# Mutations in a minibinder against a bacterial cupin domain-containing protein

The target is a bacterial cupin domain-containing protein.

Target sequence: MNRTDDRSRAGTDDRTDAGTATAGGAASNDRIDVPAAAAALPLAWNSRVLGRVGPTAVKVLRMDGLPVAEERHGHTEVLLVLDGRLELVVDGADVPLGPGGMYVVPAGVPHAVAAGSRGTLVIVEAAD

Starting binder sequence: RTKEENMQFELNRFKAMAKVYVPKELQEIAVKGQEMLVEKVKNLPEELALIILEMGIKETAFLATGDPVYLEQYEALEEAAEEEIEENQ

Co-folded model of the target and the binder:
Amino acid sequence: MNRTDDRSRAGTDDRTDAGTATAGGAASNDRIDVPAAAAALPLAWNSRVLGRVGPTAVKVLRMDGLPVAEERHGHTEVLLVLDGRLELVVDGADVPLGPGGMYVVPAGVPHAVAAGSRGTLVIVEAAD
Amino acid sequence: RTKEENMQFELNRFKAMAKVYVPKELQEIAVKGQEMLVEKVKNLPEELALIILEMGIKETAFLATGDPVYLEQYEALEEAAEEEIEENQ
């Protein structure tokens, strides 16, 4: 689906810039404007980790209308559309998702993204 | 993911885009050009290399579709690449 990204310029989260406030002293550091975070990413289909629950990462990417080649993972991947539309193809079958749409891709199942997918995609998956 | 895996992901994205938008007779030529670009940038810092590969994707998408959104995205990537070069001088 996306570039799973251990390389992470995006993972270098320098919240000391125009964002404000917040580094550490206040609870506002826990608030993330997810679409804004996605829009700020320099590369489409390149996810940033927003947070973790144990071994599982919650990530965001922005979709740019261009397709993504088929891939498969050794782990389950949750795809959740916040805005826009994901033209997901799972094992050759179309599974379009609009805002609030979610699909859980089981380990080993091939999936791709057709052209025309735009917006903000949240991904939940094991990082390691 | 290693740098090489991330660069391969970007090449696979190019191939997927080319399959959709580039005339079938030109797809091999387009892919070969992007493969040459991968070789050309492989020794650059990873972030810069990926930005340049993404520029190749947007350039070809613009040439194949005429949609100005891809030219706009290409220009934004060009600025990002310039910023990356300045940061790493």

None of these binders has been made or tested, so all structures and binding effects are computed predictions.

## Trial 1: Glu46Asp

True or false: does Glu46Asp make the binder weaker? False; predicted binding barely shifts, and the starting design is retained. In binder helix 3, Glu46 only grazes target Arg7. The shorter aspartate rests against target Asp13, bringing like charges together at no evident cost.

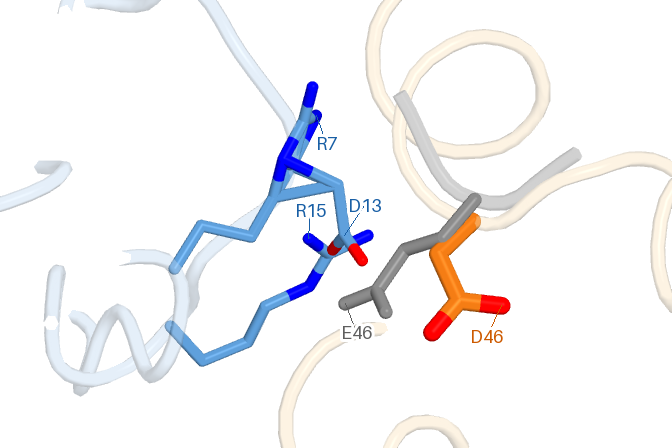
Glu46Asp is shown with the old side chain in gray, the new one in orange, and target Arg7, Asp13 and Arg15 in blue. These views use one predicted model apiece and draw its polar contacts as dashes; a bond that most other predictions lack is treated as absent in the text.

## Trial 2: Tyr70Trp

How would you characterize the impact of Tyr70Trp on the bound state? Its predicted stability is about the same, so tyrosine stays. Tyr70, in binder helix 4, lies against target Leu66. Tryptophan also reaches target Asp64 and Gly65, and binder Phe9 picks up target Trp45. However, binder Tyr21 leaves target Ala115 and binder Ala61 leaves Leu66, so gains and losses may cancel.

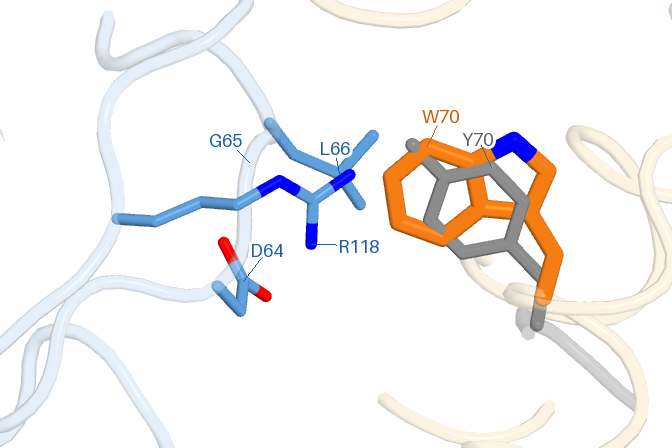
Tyr70Trp is shown with target Asp64, Gly65 and Leu66.

## Trial 3: Phe9Lys

Does Phe9Lys raise binding? It doesn't; it lowers predicted binding and is dropped. Phe9, in binder helix 1, sits against target Asn2, Arg3 and Val68. Lysine trades these for a salt bridge to target Glu71, while binder Tyr21 loses target Ala115. The charge pair apparently cannot replace the ring's broad packing surface.

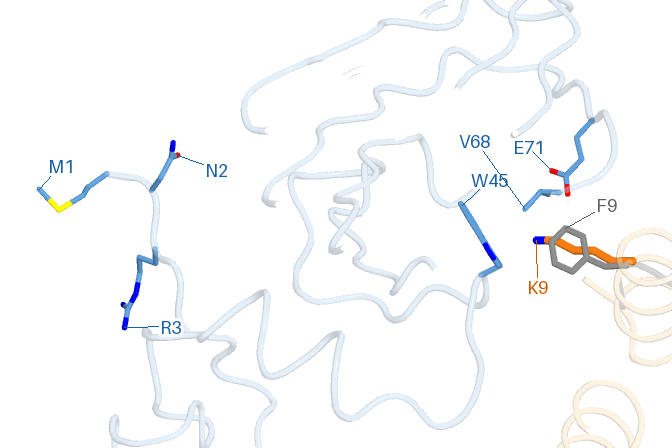
Phe9Lys is shown with target Asn2, Arg3, Val68 and Glu71.

## Trial 4: Glu84Asp

Does Glu84Asp compromise binding? No, predicted binding is intact, though there is no gain to carry forward. Neither acid makes lasting contact with the target from this site in binder helix 4. Binder Phe9 gains contact with target Trp45, to no clear benefit.

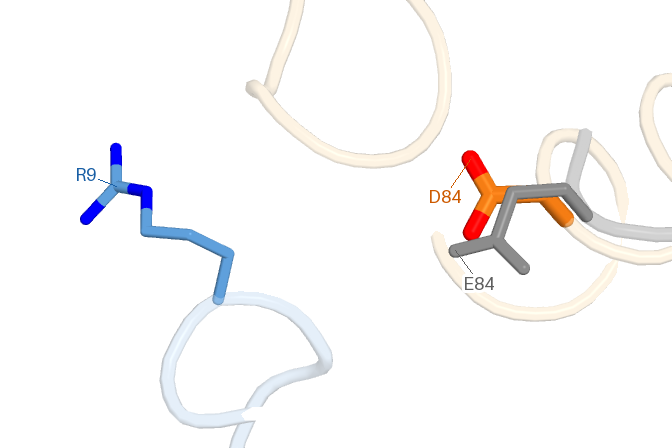
Glu84Asp is shown with target Arg9.

## Trial 5: Tyr21Trp

Should Tyr21Trp be considered a gain-of-binding variant? No, predicted binding falls sharply, and tyrosine stays. Tyr21, in binder helix 1, leans on target Ala115. With tryptophan, the binder cannot be placed reliably on the target. The larger ring may not fit, but there are no trustworthy contacts to confirm this.

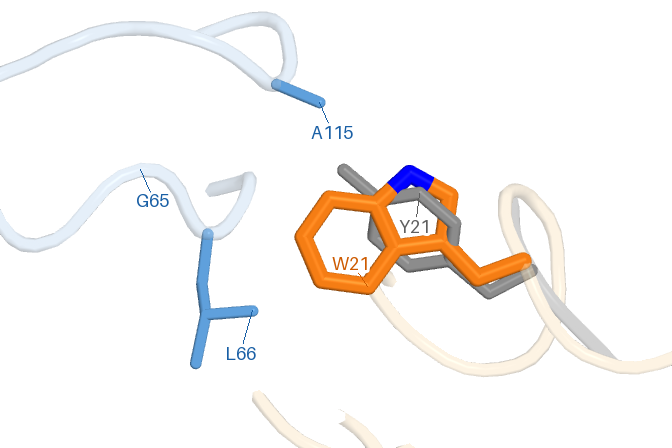
Tyr21Trp is shown with target Gly65, Leu66 and Ala115.

## Trial 6: Asn6Lys, Gln8Glu and Phe62Tyr

True or false: do Asn6Lys, Gln8Glu and Phe62Tyr together weaken the binder? False; computed binding hardly moves, and the set is left behind. Asn6, in binder helix 1, skims target Arg3, Thr4, Asp5 and Arg7, whereas lysine finds no steady partner. Binder positions 8 (helix 1) and 62 (helix 3) have none before or after. The binder shifts and its Phe9 leaves target Asn2, suggesting that this contact is dispensable.

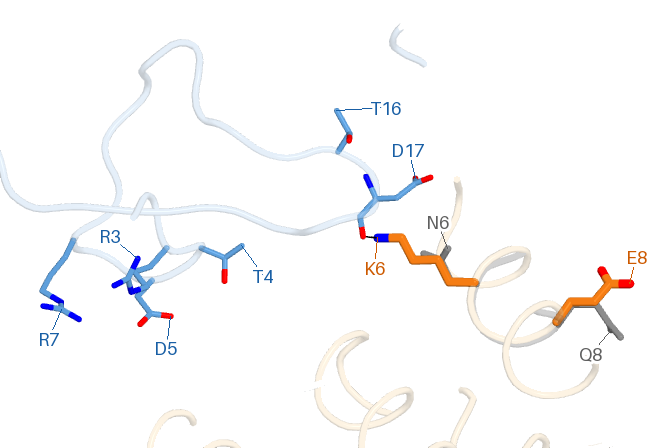
Asn6Lys and Gln8Glu are shown with target Arg3, Thr4, Asp5 and Arg7.

## Trial 7: Arg13Met

What does Arg13Met do to the bound state? The modeled complex is greatly destabilized, so arginine stays. Arg13, in binder helix 1, lies against target Trp45 and forms a salt bridge with target Asp64. Methionine preserves that packing but has no charge for the bridge, which probably explains much of the loss. Binder Tyr21 and Ala61 also lose their target contacts.

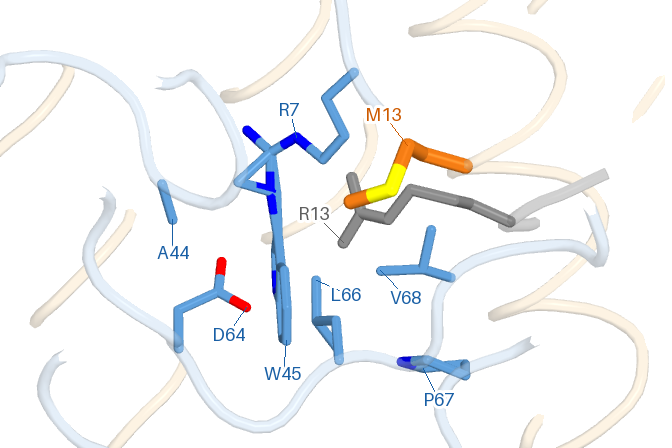
Arg13Met is shown with target Trp45, Asp64 and Pro67.

## Trial 8: Arg13Tyr

Does Arg13Tyr increase binding? It doesn't; predicted binding is far lower, and the mutation is discarded. An aromatic ring could in principle pack against target Trp45, but it cannot reproduce arginine's salt bridge to target Asp64. No dependable binding arrangement emerges, so this explanation remains an inference.

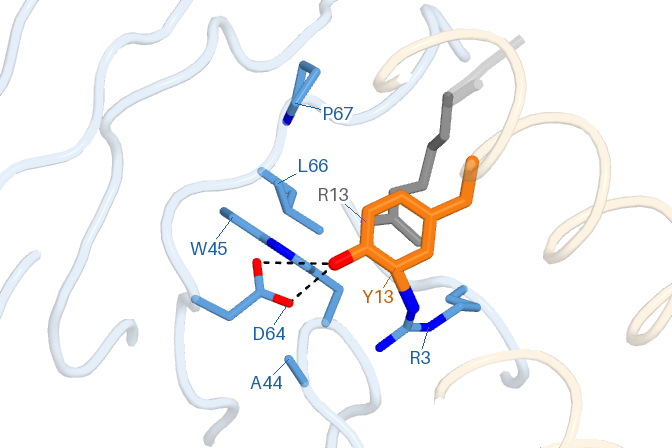
Arg13Tyr is shown with target Trp45, Asp64 and Leu66.

## Trial 9: Asn12Glu, Tyr21Ala and Leu77Arg

Do Asn12Glu, Tyr21Ala and Leu77Arg compromise binding? Yes, the predicted loss is severe, and none is kept. In binder helix 1, Asn12 brushes target Ala69 and Tyr21 rests on target Ala115; in helix 4, Leu77 just reaches target Pro42 and Leu43. The variant's placement is uncertain. Removing the ring or adding either charge beside nonpolar residues could hurt, but the effects cannot be separated.

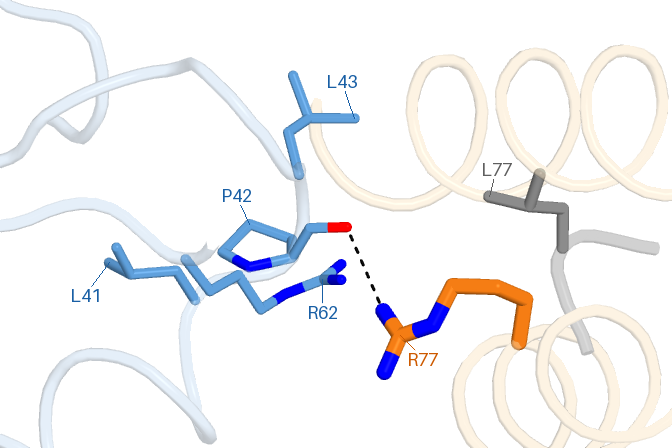
Leu77Arg is shown with target Leu41, Pro42, Leu43 and Arg62.

## Trial 10: Val20Ala

Is Val20Ala a gain-of-binding variant? No, it loses predicted binding, and valine stays. Val20, in binder helix 1, lightly touches target Pro67 and Ala115, while alanine grazes only Pro67. This small difference explains little, although valine may help cover the edge of a nonpolar patch.

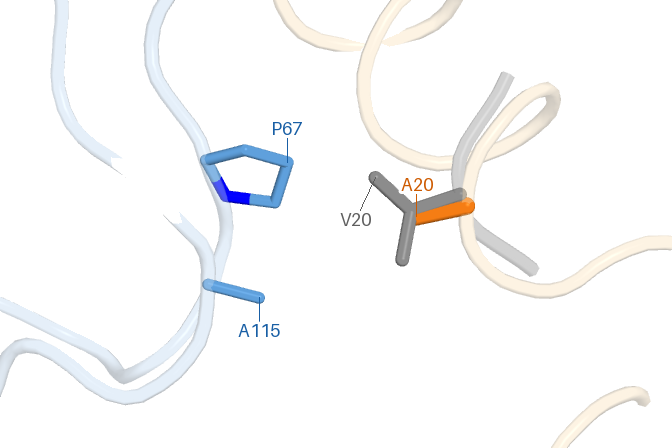
Val20Ala is shown with target Pro67 and Ala115.

## Trial 11: Leu50Trp, Ala61Val and Tyr70Thr

True or false: do Leu50Trp, Ala61Val and Tyr70Thr make a weaker binder? True; it is predicted to be much weaker and is set aside. Leu50, in binder helix 3, meets target Leu43, while binder Ala61 and Tyr70 meet target Leu66. The variant has no reliable docked position. Added bulk at 50 or 61 may crowd these leucines, but no single mutation can be blamed.

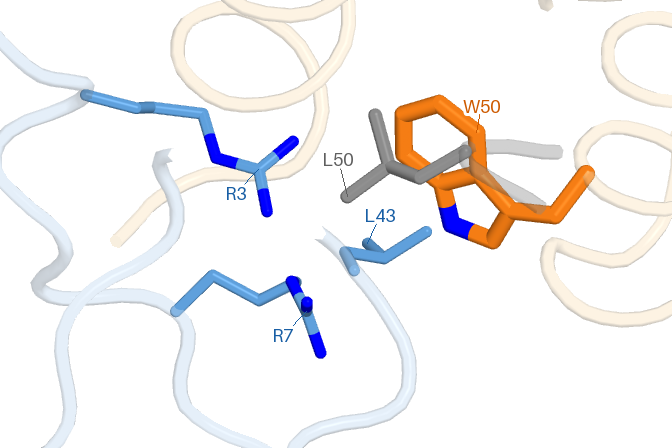
Leu50Trp is shown with target Arg3, Arg7 and Leu43, with the variant overlaid on the earlier design's pose.

## Trial 12: Arg13Leu

How does Arg13Leu affect the bound state? It is predicted to be strongly destabilized, so arginine again stays. Leucine lacks the reach and charge that pair arginine with target Asp64, and the binder's position becomes uncertain. Methionine, tyrosine and leucine together suggest that a hydrophobic partner for target Trp45 is not enough.

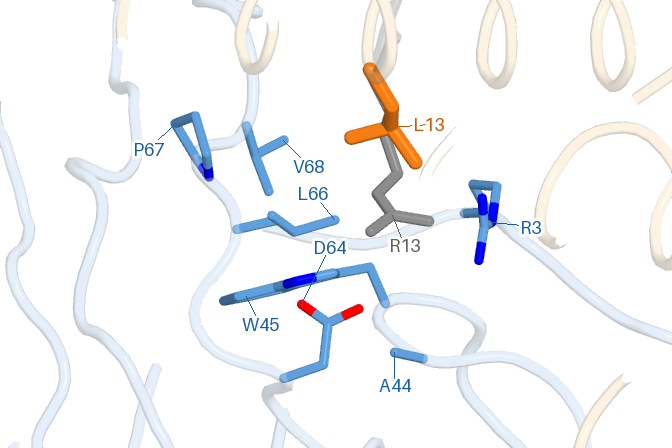
Arg13Leu is shown with target Trp45, Asp64 and Val68.

## Trial 13: Lys58Asn

Does Lys58Asn raise binding? It does in the prediction, and this becomes the best design so far. Lys58, in binder helix 3, forms a salt bridge with target Asp64 and lies against target Leu66. Asparagine gives up the bridge and only brushes Leu66.

Elsewhere, binder Arg13 and Gln73 gain hydrogen bonds to the target backbone at Pro67 and Asp64, respectively, and binder Ile51 meets target Leu43. Binder Tyr21 and Ala61 lose their contacts. The shorter side chain may let its neighbors settle into interactions worth more than the lost bridge.

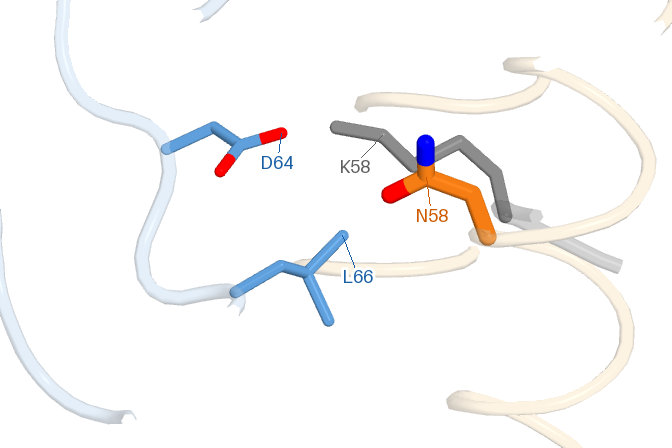
Lys58Asn is shown with target Asp64 and Leu66.

## Trial 14: Glu54Asp

Does adding Glu54Asp compromise binding? It doesn't; it strengthens predicted binding and joins Lys58Asn in the best design so far. Glu54, in binder helix 3, touches target Leu43 but lies near the negative charge of target Asp64. Aspartate keeps the Leu43 contact and, being one carbon shorter, may ease the repulsion. The gain comes even though binder Arg13 loses its hydrogen bond to target Pro67.

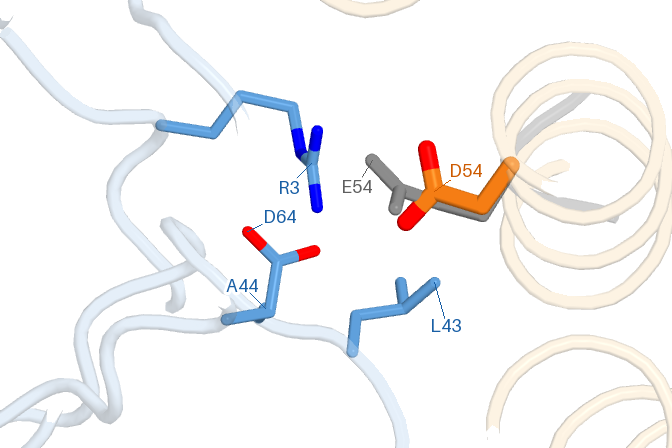
Glu54Asp is shown with target Leu43, Ala44 and Asp64.

## Trial 15: Arg1Leu, Ala16Ser and Tyr70Gln

Do Arg1Leu, Ala16Ser and Tyr70Gln make a gain-of-binding variant? No, computed binding drops steeply, and all are discarded. In the best design so far, binder Arg1, in a loop, forms a salt bridge with target Glu71; leucine merely grazes target Arg3. In binder helix 1, Ser16 keeps alanine's contact with target Pro67 but loses Ala69. Binder Gln70 only skims target Asp64 and Leu66.

The binder also shifts: its Met17 and Ile57 leave Leu66, and its Gln73 swaps the Asp64 backbone for target Arg62. Poorer nonpolar packing may contribute, though each mutation's share is unknown.

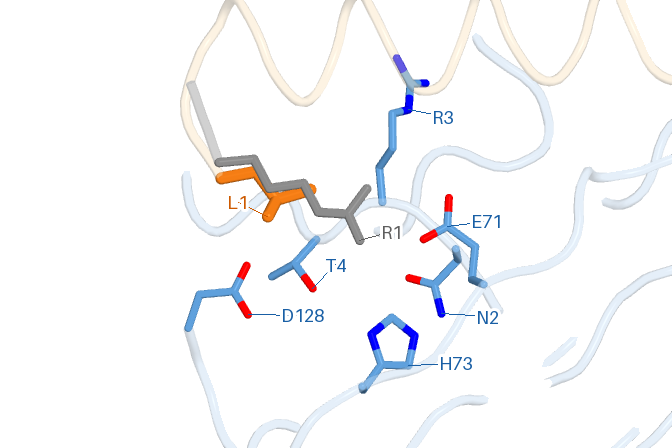
Arg1Leu is shown with target Arg3 and Glu71.

## Trial 16: Glu10Ala, Glu47Asp and Tyr70Phe

True or false: do Glu10Ala, Glu47Asp and Tyr70Phe weaken the binder? False; predicted binding is much the same, and none is adopted. Glu10, in binder helix 1, has no steady partner at this stage, and alanine just reaches target Arg3. In binder helix 3, position 47 exchanges light contact with target Pro42 and Leu43 for a salt bridge to target Arg7. Binder Phe70 still rests on target Leu66, suggesting that tyrosine's hydroxyl matters little.

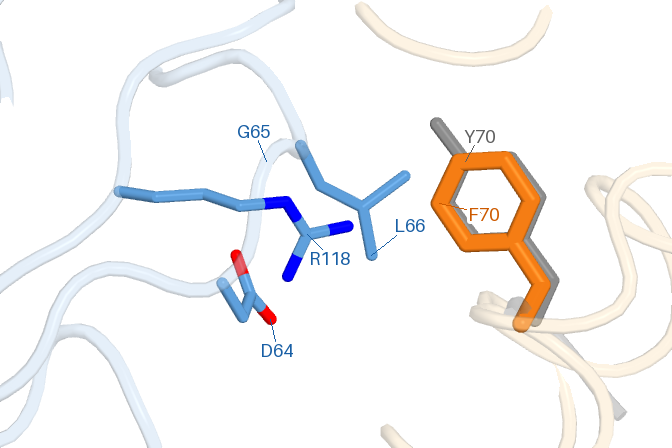
Tyr70Phe is shown with target Asp64, Leu66 and Arg118.

## Trial 17: Phe9Asn

What is the impact of Phe9Asn on the bound state? The modeled complex is destabilized, so phenylalanine stays. Binder Phe9 now lies against target Met1, Val68 and Glu71. Asparagine instead touches target Arg3 and hydrogen-bonds to its backbone, while binder Arg1 and Arg13 pick up target Asp5 and Arg3, respectively. As with lysine, a polar interaction seems a poor substitute for the ring's packing.

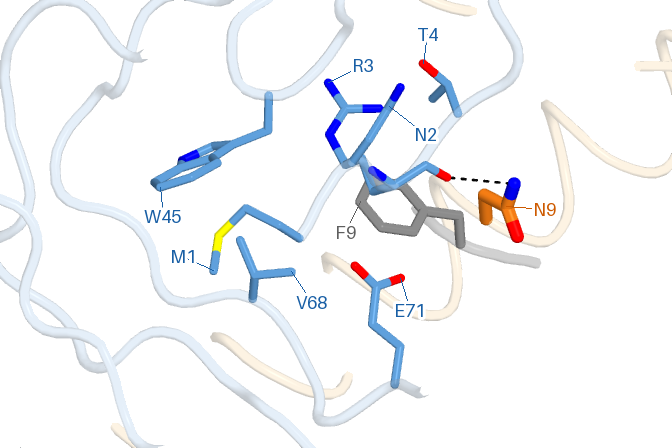
Phe9Asn is shown with target Met1, Arg3, Val68 and Glu71.

## Trial 18: Glu10Trp, Ile29Glu and Glu47Met

Do Glu10Trp, Ile29Glu and Glu47Met raise binding? They are predicted to, and all enter the best design so far. Where binder Glu10 has no lasting contact, tryptophan lies against target Leu43 and Asn46. Binder Met47 settles against Leu43, which glutamate only brushes, and binder Arg13 regains its hydrogen bond to the target's Pro67 backbone. Position 29, in binder helix 2, has no steady target contact either way. Better burial of Leu43 is a plausible cause, but no mutation here is tried alone.

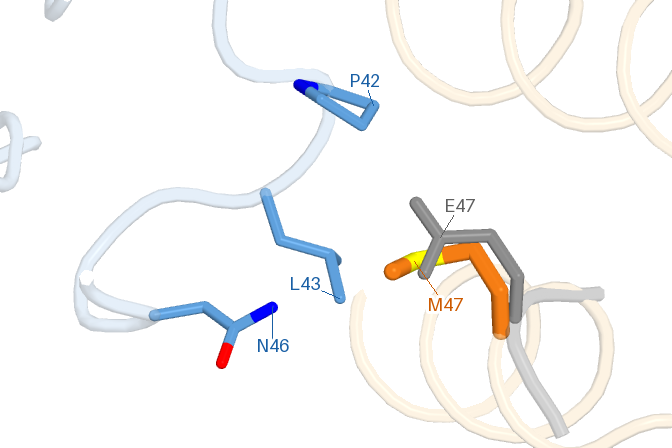
Glu47Met is shown with target Pro42, Leu43 and Asn46.

## Trial 19: Tyr70Ala

Does Tyr70Ala compromise binding? No, predicted binding is about the same, and without a gain tyrosine stays. Alanine loses the ring's contact with target Leu66, as do binder Met17 and Ile57. The contacts do not explain why this costs so little.

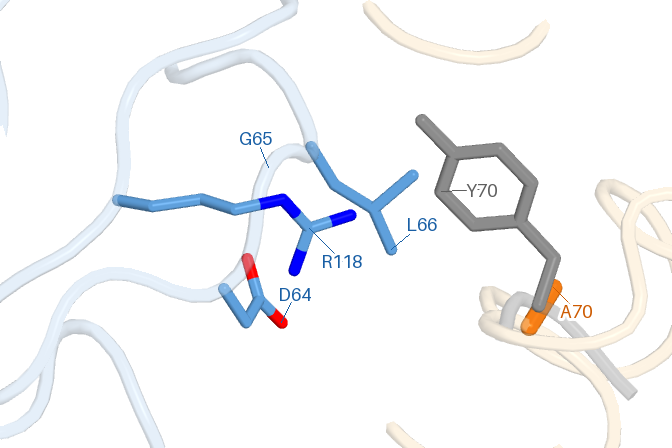
Tyr70Ala is shown with target Asp64, Gly65, Leu66 and Arg118.

## The design with Glu10Trp, Ile29Glu, Glu47Met, Glu54Asp and Lys58Asn

The best design overall is that of trial 18, which is predicted to bind far better than the start and has a confidently modeled interface.

Final binder sequence: RTKEENMQFWLNRFKAMAKVYVPKELQEEAVKGQEMLVEKVKNLPEMLALIILDMGINETAFLATGDPVYLEQYEALEEAAEEEIEENQ

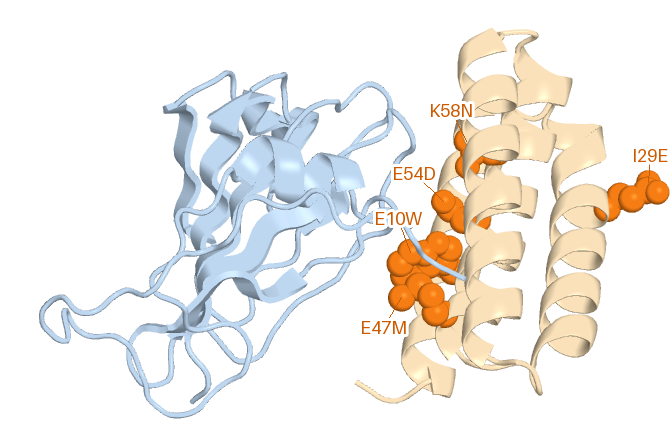
The final complex is shown with the target in pale blue, the binder in pale orange and side chains that differ from the start as orange spheres.

## What this target wants from a binder

The predictions favor a binder that covers the target loops around Leu43 to Asn46 and Asp64 to Ala69. The clearest preference is for arginine at binder position 13, which combines packing against target Trp45, a salt bridge to Asp64 and a hydrogen bond to the Pro67 backbone. Along the same binder helix, they favor Phe9 over polar residues beside target Val68, valine over alanine at 20, and tyrosine over tryptophan at 21, although Tyr21 makes no steady contact in the final model. Binder Ala16 and Met17 cover target Pro67.

Around target Leu43, the favored design places hydrophobic side chains at binder positions 10, 47, 50 and 51. Near target Asp64, shorter residues fare better: asparagine at binder position 58 and aspartate at 54, though the latter still sits near that like charge. Binder Gln73 hydrogen-bonds to the Asp64 backbone and to target Arg118. Binder Met17, Ile57 and Tyr70 meet target Leu66, but position 70 tolerates both larger and smaller residues in the designs tried.

The predictions argue against uncharged replacements for binder Arg13, against trading the packing of binder Phe9 for a polar bond, and against assuming that every salt bridge helps.